Client: A tryptophan sits on a strand of this site, with methionine, histidine and several lysines nearby. The target is a nucleotide modification associated domain-containing protein from Burkholderiaceae, and the binder is a 64-residue minibinder.

The target sequence is: MNRIWRYVLATDAGMAPCVDNNMLTLSCCKPMIRKHAIPGDWVIAFAPKQYGIGRVAYVGQISEVLSLGEYEKRFRGRRDAIYRAKPGAMGEELVPLRKDYHEDGKSRARDRSGKNALIFEPFWYWGGTGIPARGEIADLAHYFVGQTTKRSTDETIAQLKEWVHMVTKPGIHGHPRTPLPRKRC

The starting binder is: MLTPEEEAFLAILEYIVKHGTADQAMEMLFILVNEKGFSAEIIHAFLKKNRPFLAQEVKDDYEN

In silico complex, binder last:
């Protein structure tokens, strides 16, 4: 049974999520979603309260879950494919590829703790300030904390599907909230 | 108010935020919210009280 993950997209700078090449991916930050979500699960990301409660930055259904190493191998050069797998003394080792993003040890540990990269298909990306939702979907923006599947039901999934198809076609409909990557997730 | 069980779990979380890793704190917060049913109100109150000890990663995900 598929679930809906909710979280707040605090930083939207083209890295988490990444929308390059008409793909929506999440490969850094958000370790609880990346670690626990499975193909078929849905993600709804809300804009921060300062832009209005109930504004949705993106929705996607997870089509694939790849280890960070497999993700980089498959999508070499993609902006968010920032950890390369190499053999090491203690088994597989993830080598960071960026010097200008998540160069500190804490950020790297957080990214690695999520284990996986997520690929979304279908997806709807409106951007970091979001679009207003309605009804039960707007209600999902209230009274939650963290990265959560609370209030995930088959009815809520059906309502989410109905809403996204009513609003726009799948795909990219906006741009990241800020033009440059930020370290903070 | 808080039940004795909720107080016990929050005491464990407090120990983890002060002495553990950010990953351990994130894992416990995830369990409390998603498996033990802690409300956002209770979690936000805990985070406010313990803010000086919180890793930035916890703040980013839980102080929305």
């Amino acid at each position: 049974m598929n679930r809906i993950w909710r979280y707040v997209l605090a930083t939207d700078a083209g890295m988490a999520p990444c929308v390059d090449n008409n793909m929506l991916t999440l490969s850094c930050c958000k370790p609880m979603i990346r670690k626990h979500a499975i193909p078929g699960d849905w993600v709804i990301a809300f804009a921060p309260k300062q832009y209005g409660i109930g504004r949705v930055a993106y929705v996607g259904q997870i089509s694939e879950v790849l280890s960070l190493g497999e993700y980089e191998k498959r999508f070499r050069g993609r902006r968010d494919a920032i950890y390369r797998a190499k053999p090491g003394a203690m088994g597989e080792e993830l080598v960071p590829l960026r010097k200008d993003y998540h160069e500190d040890g804490k950020s790297r540990a957080r990214d690695r703790s999520g284990k996986n990269a997520l690929i979304f298909e279908p997806f709807w990306y409106w951007g970091g300030t979001g679009i207003p939702a309605r009804g039960e979907i707007a209600d999902l923006a209230h009274y939650f904390v963290g990265q959560t599947t609370k209030r995930s039901t088959d009815e809520t999934i059906a309502q989410l599907k109905e809403w996204v198809h009513m609003v726009t076609k799948p795909g990219i409909h906006g741009h990241p909230r800020t033009p440059l990557p930020r370290k903070r997730c | 108010m808080l039940t004795p069980e909720e107080e016990a779990f929050l005491a464990i979380l407090e120990y983890i935020v002060k002495h553990g890793t950010a990953d351990q704190a994130m894992e416990m917060l995830f369990i409390l919210v998603n498996e033990k049913g802690f409300s956002a109100e209770i979690i936000h109150a805990f985070l406010k009280k313990n803010r000086p000890f919180l890793a930035q990663e916890v703040k980013d995900d839980y102080e929305n």

How do they meet?

Consultant: The structures and outcomes here all come from computation, and none is measured. That tryptophan is the target's W5, and F30, on binder helix 2, rests against it and target M32 and H36. On the same helix, E27 pairs with target K35, and N34 hydrogen-bonds to the target loop from Q147 to T149. Binder helix 3 lies against target F144 and V145, while D60 and D61 on helix 4 form salt bridges with target R110 and K30, respectively.

Client: Is the I16V, N34D, D61W mutant predicted to bind worse than the starting design?

Consultant: Yes, it is predicted to be worse, and its placement on the target is uncertain. Binder I16, in helix 1, has no stable contact to lose. However, N34D removes an amide that can donate hydrogen bonds to the target backbone, and D61W removes the charge facing target K30. Either could plausibly account for the drop.

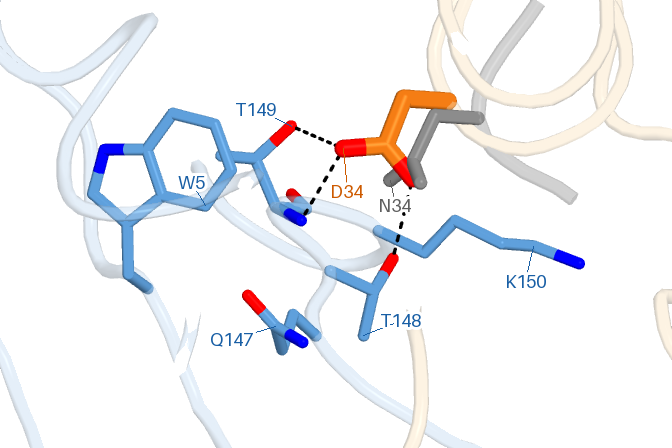
The N34D edit near target W5 and Q147 to K150, with the old side chain gray, the new one orange and target residues blue. Dashes in these pictures mark polar contacts in a single prediction; the text follows the consensus of the predictions, so the two can differ.

Client: Do A40D, I43V and D61E leave the predicted affinity intact?

Consultant: No, predicted affinity drops, and no reliable arrangement emerges. In binder helix 3, A40D puts a charge where alanine meets the nonpolar target F144 and V145, and I43V shortens another neighbor of V145. D61E keeps its charge but adds length. Their effects cannot be separated here.

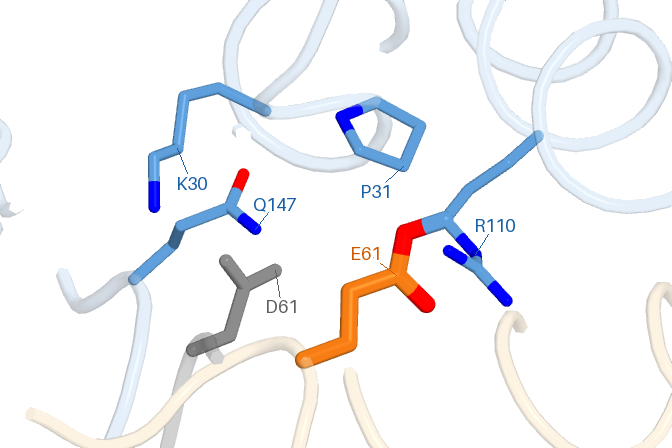
The D61E edit with target K30, P31, R110 and Q147.

Client: Where does the F30I mutant land relative to the running best?

Consultant: Far below it in the predictions, with no trustworthy fit. This edit stands alone, so the loss belongs to binder position 30. Isoleucine is still hydrophobic, which suggests that the patch formed by target W5, M32 and H36 needs the shape and reach of the flat phenyl ring.

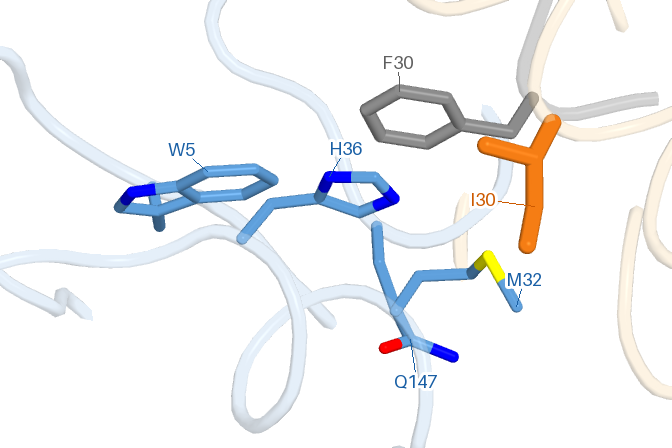
F30I laid onto the earlier design's pose, beside target W5, M32, H36 and Q147.

Client: If I43L, D60S and D61S were made, would you expect a stronger or weaker binder?

Consultant: Much weaker, by prediction, and its position is unresolved. Serines in binder helix 4 cannot replace the salt bridges to target R110 and K30, a likely cost on such a basic surface. I43L also reshapes a side chain touching target V145.

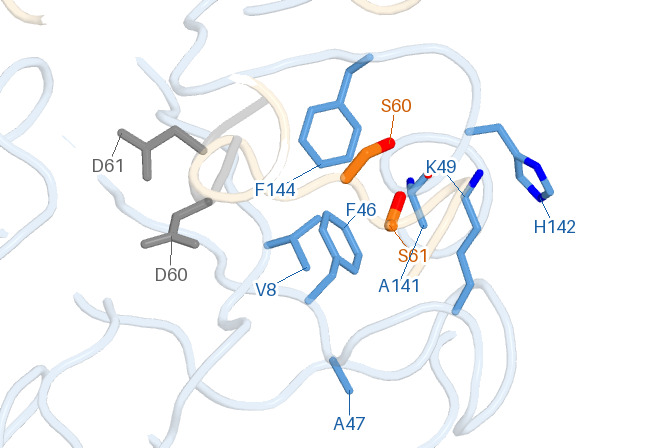
D61S and D60S superposed on the earlier design's pose, with target residues including V8, F46, K49 and F144.

Client: Explain what M26Q, D60L and D61Q do to the modelled binding.

Consultant: They are predicted to impair it severely, leaving no dependable complex. The same helix 4 acids are neutralized, so lost charge pairing is again a reasonable inference. Binder M26, in helix 2, only grazes target P31, M32 and Q147 beforehand, and its share is unknown.

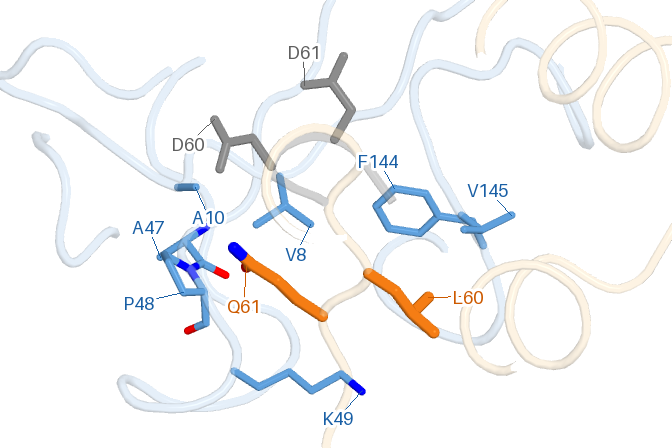
D61Q and D60L laid onto the earlier design's pose, with target residues including V8, A10, F144 and V145.

Client: Is the V33E, N34R, F38D mutant expected to bind worse than the running best?

Consultant: Yes, far worse in the predictions, with no clear docking position. Binder V33 normally leans on target V145, N34 bonds to the Q147 to T149 stretch, and the backbone of loop residue F38 bonds to target K150. All become charged. Glutamate probably suits the valine surface poorly, and arginine may be too long to reproduce asparagine's bonds.

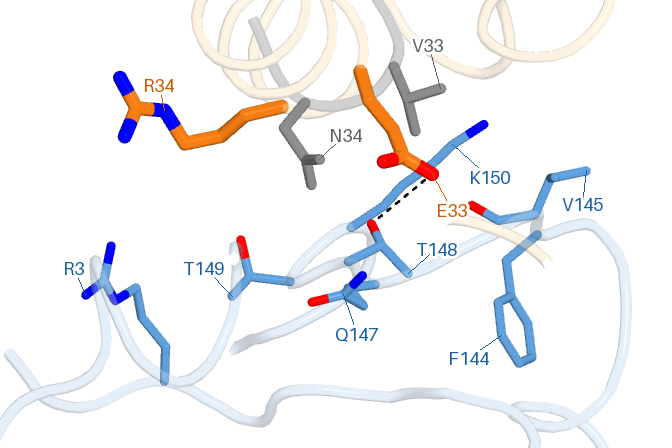
V33E and N34R beside target V145 and Q147 to K150.

Client: Does L54I leave the computed affinity intact?

Consultant: Computed affinity actually increases, so this mutant replaces the starting design as the running best. Neither side chain at this binder loop position keeps contact with the target. Elsewhere, binder D61 gains a backbone-to-backbone hydrogen bond with target G146. Isoleucine branches closer to the main chain, so it may adjust the loop and how helix 4 sits.

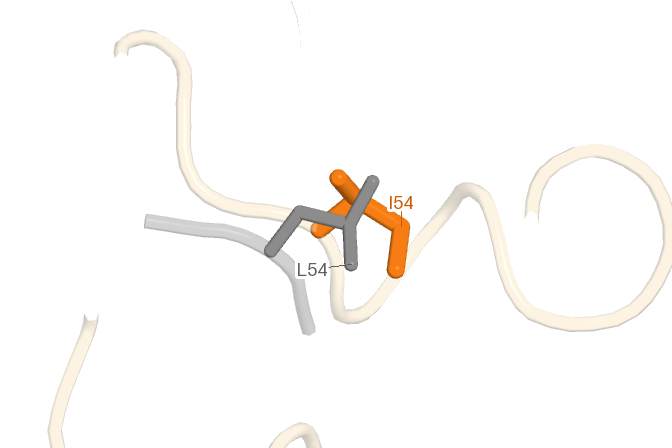
The L54I edit, with no target residue close enough to draw.

Client: Where does the D23E, I43L, N64S mutant land against the running best?

Consultant: It is predicted to land far below. Leucine at binder position 43 loses isoleucine's contact with target V145, and serine at the binder's end only brushes target V8, where N64 packs. Position 23, in helix 2, trades faint contact with target A109 and R110 for faint contact with S113. The lost packing seems the likeliest cause.

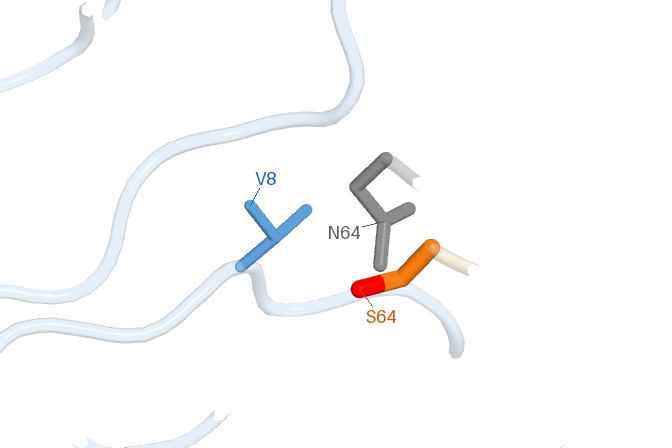
The N64S edit next to target V8.

Client: With A11E, Q24K and I54L, would you predict a stronger or weaker binder?

Consultant: Weaker is the prediction. Binder positions 11 in helix 1, 24 in helix 2 and 54 in the loop have no lasting target contact before or after, so contacts do not explain it. Undoing the helpful L54I may contribute.

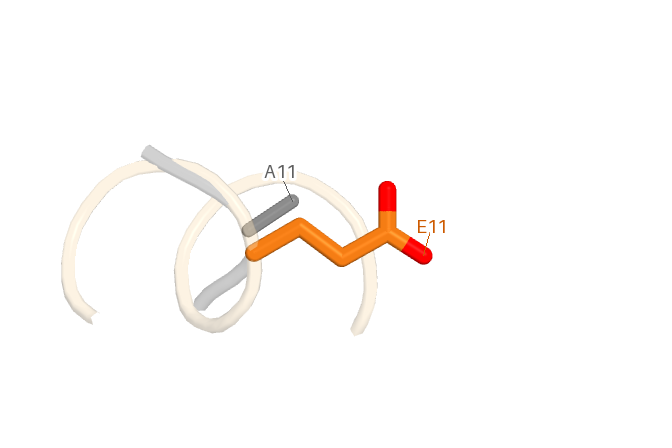
The A11E edit, with no target residue within drawing distance.

Client: What do V33Q, G37W and D61Q do to the predicted binding?

Consultant: They impair predicted binding, despite some new contacts. Binder Q33 keeps its packing and adds a hydrogen bond to the target V145 backbone, loop residue W37 rests on target K150, which glycine hardly reaches, and binder N34 gains a bond to target T149. Against that, Q61 reduces the salt bridge with target K30 to a hydrogen bond and loses the bonds to G146 and Q147, while binder A40 and H44 come away from V145. The losses apparently outweigh the gains.

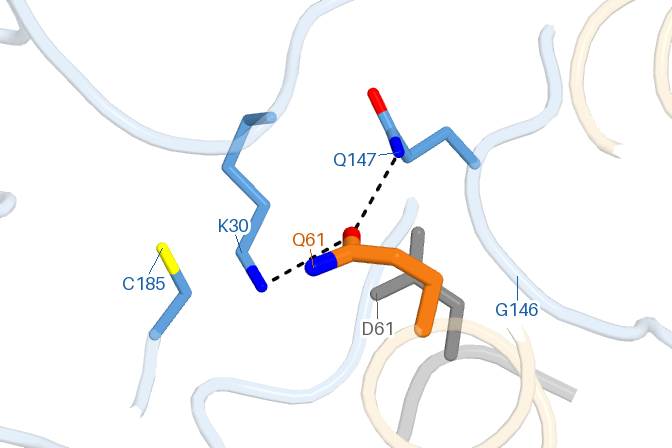
The D61Q edit with target K30, G146, Q147 and C185.

Client: Is the L32A, H44K, D61E mutant predicted to bind worse than the running best?

Consultant: No, it is predicted to be better, and all three edits are carried forward. Binder E61 keeps the salt bridge to target K30 and the hydrogen bond to Q147. It gives up the G146 bond, but adds a salt bridge to R110, a bond to the K30 backbone, and packing on K30, P31 and R110. Binder K44, in helix 3, touches target V145 as histidine does, and position 32 in helix 2 stays off the target.

Elsewhere, binder M26 and E57 gain contacts with target R110, E57 also meets target K106, and binder Y62 leaves target V145. Glutamate's longer reach is an attractive explanation, but D61E also appears in the losing mutant with A40D and I43V, so it cannot take sole credit.

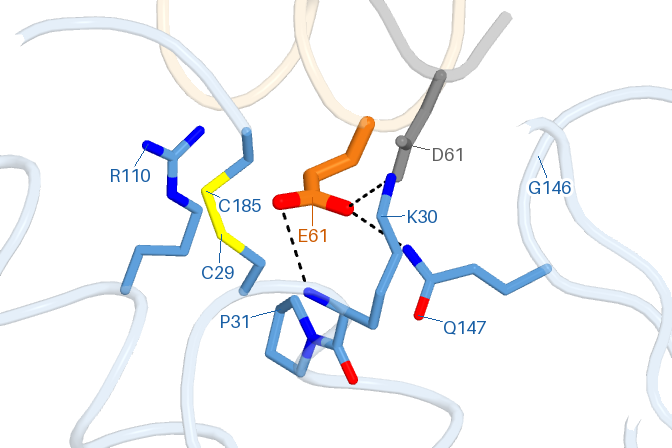
The D61E edit among target residues including K30, P31, R110, G146 and Q147.

Client: Does M28A leave the expected affinity intact?

Consultant: Yes, expected affinity is about the same, and the running best keeps M28. Although this position is in binder helix 2, neither methionine nor alanine there steadily touches the target, which probably explains the tolerance.

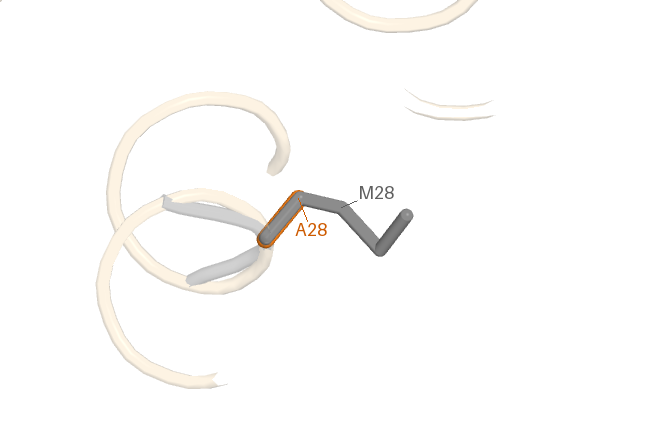
The M28A edit, with no target residue near enough to show.

Client: Where does the M26W, F30W, E57Y mutant fall relative to the running best?

Consultant: Far below it, by prediction, without a credible placement. Beforehand, binder M26 fits against target P31 and R110, and binder F30 against W5, M32 and H36. Tryptophans may overfill those spaces. E57Y also removes a helix 4 acid lying against the basic target K106 and R110.

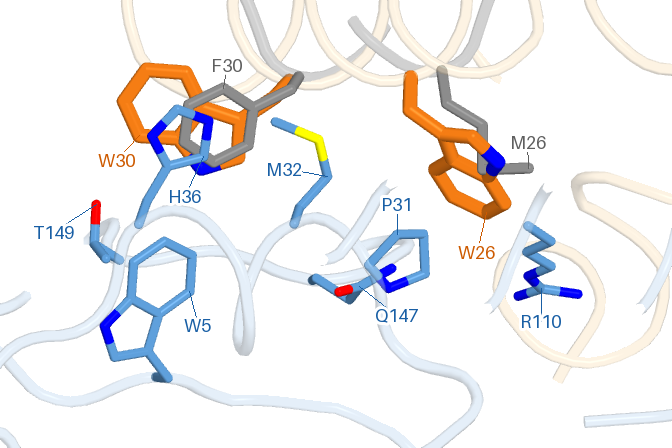
F30W and M26W with target residues including W5, P31, M32, H36 and R110.

Client: If E35K, K36P and E63L were made, would you expect a stronger or weaker binder?

Consultant: Stronger, according to the predictions, and this becomes the running best. All three are binder loop positions with no stable target contact beforehand. Now binder K35 hydrogen-bonds through its backbone to target K150, P36 lightly touches that lysine, and L63 stays clear. Binder M26 also gains packing on target M32. Because the new bond uses the backbone, loop shape, perhaps stiffened by proline, may matter more than the new charge, though no edit is isolated.

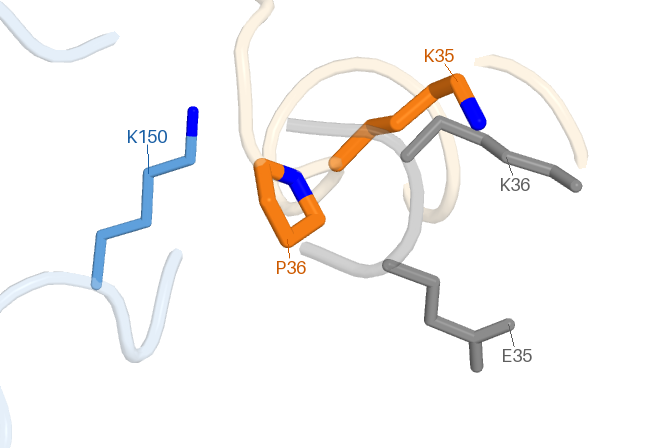
E35K and K36P beside target K150.

Client: Explain what D23Q, V33I and K44Y do to the computed binding.

Consultant: They sharply impair computed binding, and the complex is no longer well defined. In the running best, binder V33 and K44 both lie against target V145, with the V33 backbone also bonded to target K150, while binder D23 only skims target S113. Bulkier side chains may crowd V145, but that is an inference.

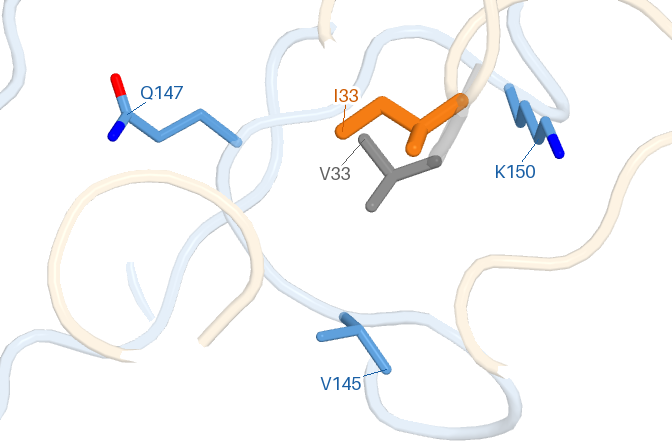
The V33I edit with target V145, Q147 and K150.

Client: Is the K35E, A55P, E61N mutant predicted to bind worse than the running best?

Consultant: Yes, it is predicted to be much worse, with no settled position. Asparagine at binder position 61 is shorter and neutral, so it cannot keep the salt bridges to target K30 and R110. K35E reverts the binder residue bonded to target K150, and A55P could distort a binder loop, although A55 has no steady target contact.

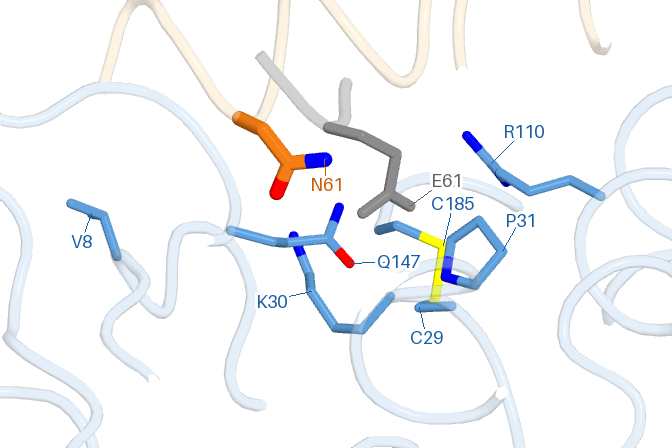
E61N superposed on the earlier design's pose, with target residues including K30, P31, R110 and Q147.

Client: Do E27Q, K44Q and E57V preserve the predicted affinity?

Consultant: No, predicted affinity falls steeply, and the docking is unreliable. Binder E27 lies on target M32 and pairs with target K35, and glutamine keeps its size without its charge. E57V removes the acid beside target K106 and R110, while K44Q alters a neighbor of target V145. Poorer charge matching is a plausible reading.

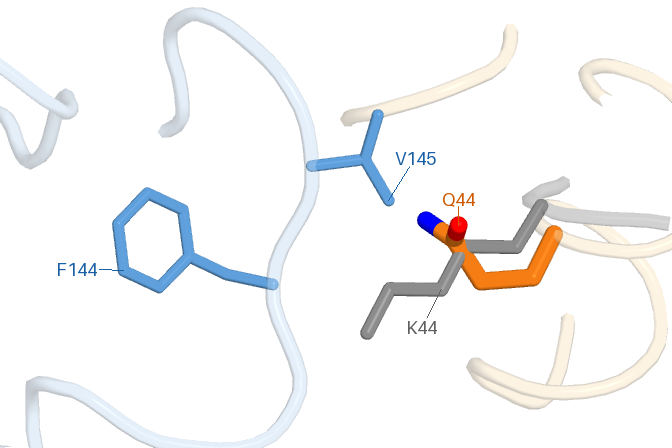
K44Q laid onto the earlier design's pose, near target F144 and V145.

Client: Where does the A25I mutant land relative to the running best?

Consultant: Below it in the predictions. Binder position 25, in helix 2, makes no consistent target contact either way, but its neighbor M26 loses its packing on target P31 and M32. The larger side chain may nudge the helix out of place.

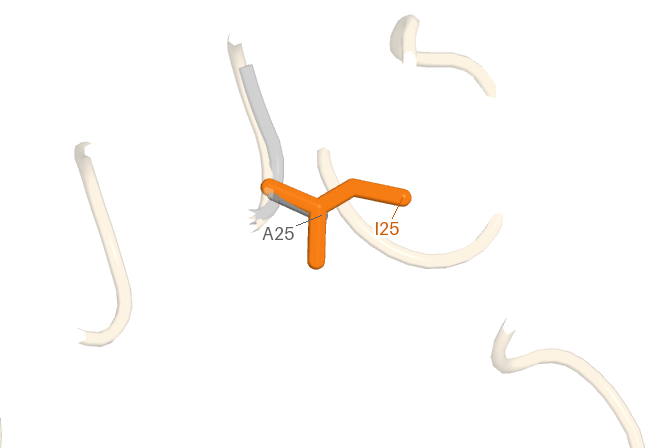
The A25I edit, with no target residue close enough to appear.

Client: Which design comes out best overall?

Consultant: The one carrying L32A, E35K, K36P, H44K, L54I, D61E and E63L. It is predicted to bind far better than the start, with a confidently modelled interface.

Its sequence is: MLTPEEEAFLAILEYIVKHGTADQAMEMLFIAVNKPGFSAEIIKAFLKKNRPFIAQEVKDEYLN

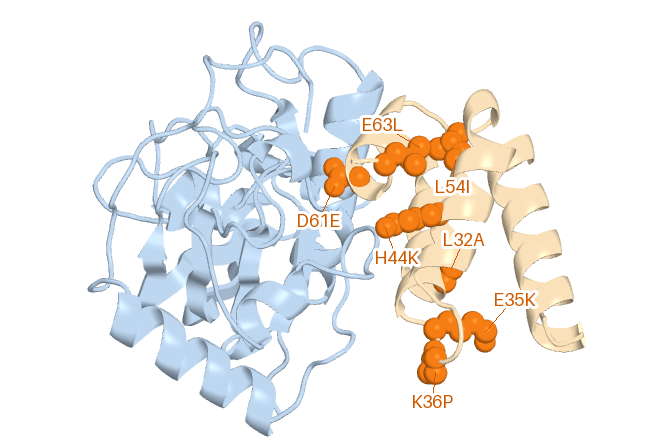
The whole final complex, with the target pale blue, the binder pale orange and side chains that differ from the start as orange spheres.

Client: So what does this target want from a binder?

Consultant: The predictions favor closely fitted nonpolar contacts alongside acids that meet the target's basic residues. On binder helix 2, that means phenylalanine at 30 against target W5, M32 and H36, methionine at 26 against P31, M32 and R110, and a small neighbor at 25. They favor acids at binder position 27 for target K35, at 57 for K106 and R110, and at 60 for R110, with glutamate at 61 reaching both K30 and R110.

Along the target loop from Y143 to K150, they favor the binder's compact V33 and A40, I43 and K44 for packing, and N34 for hydrogen bonds. In the binder's own loops, they favor isoleucine at 54 and a shape around 35 to 38 that offers backbone to target K150.

They disfavor neutralizing the interface acids, replacing F30, and adding bulk or negative charge around target V145. Much of that rests on combined edits, so the preferences for binder F30, I54 and A25 are the most directly supported.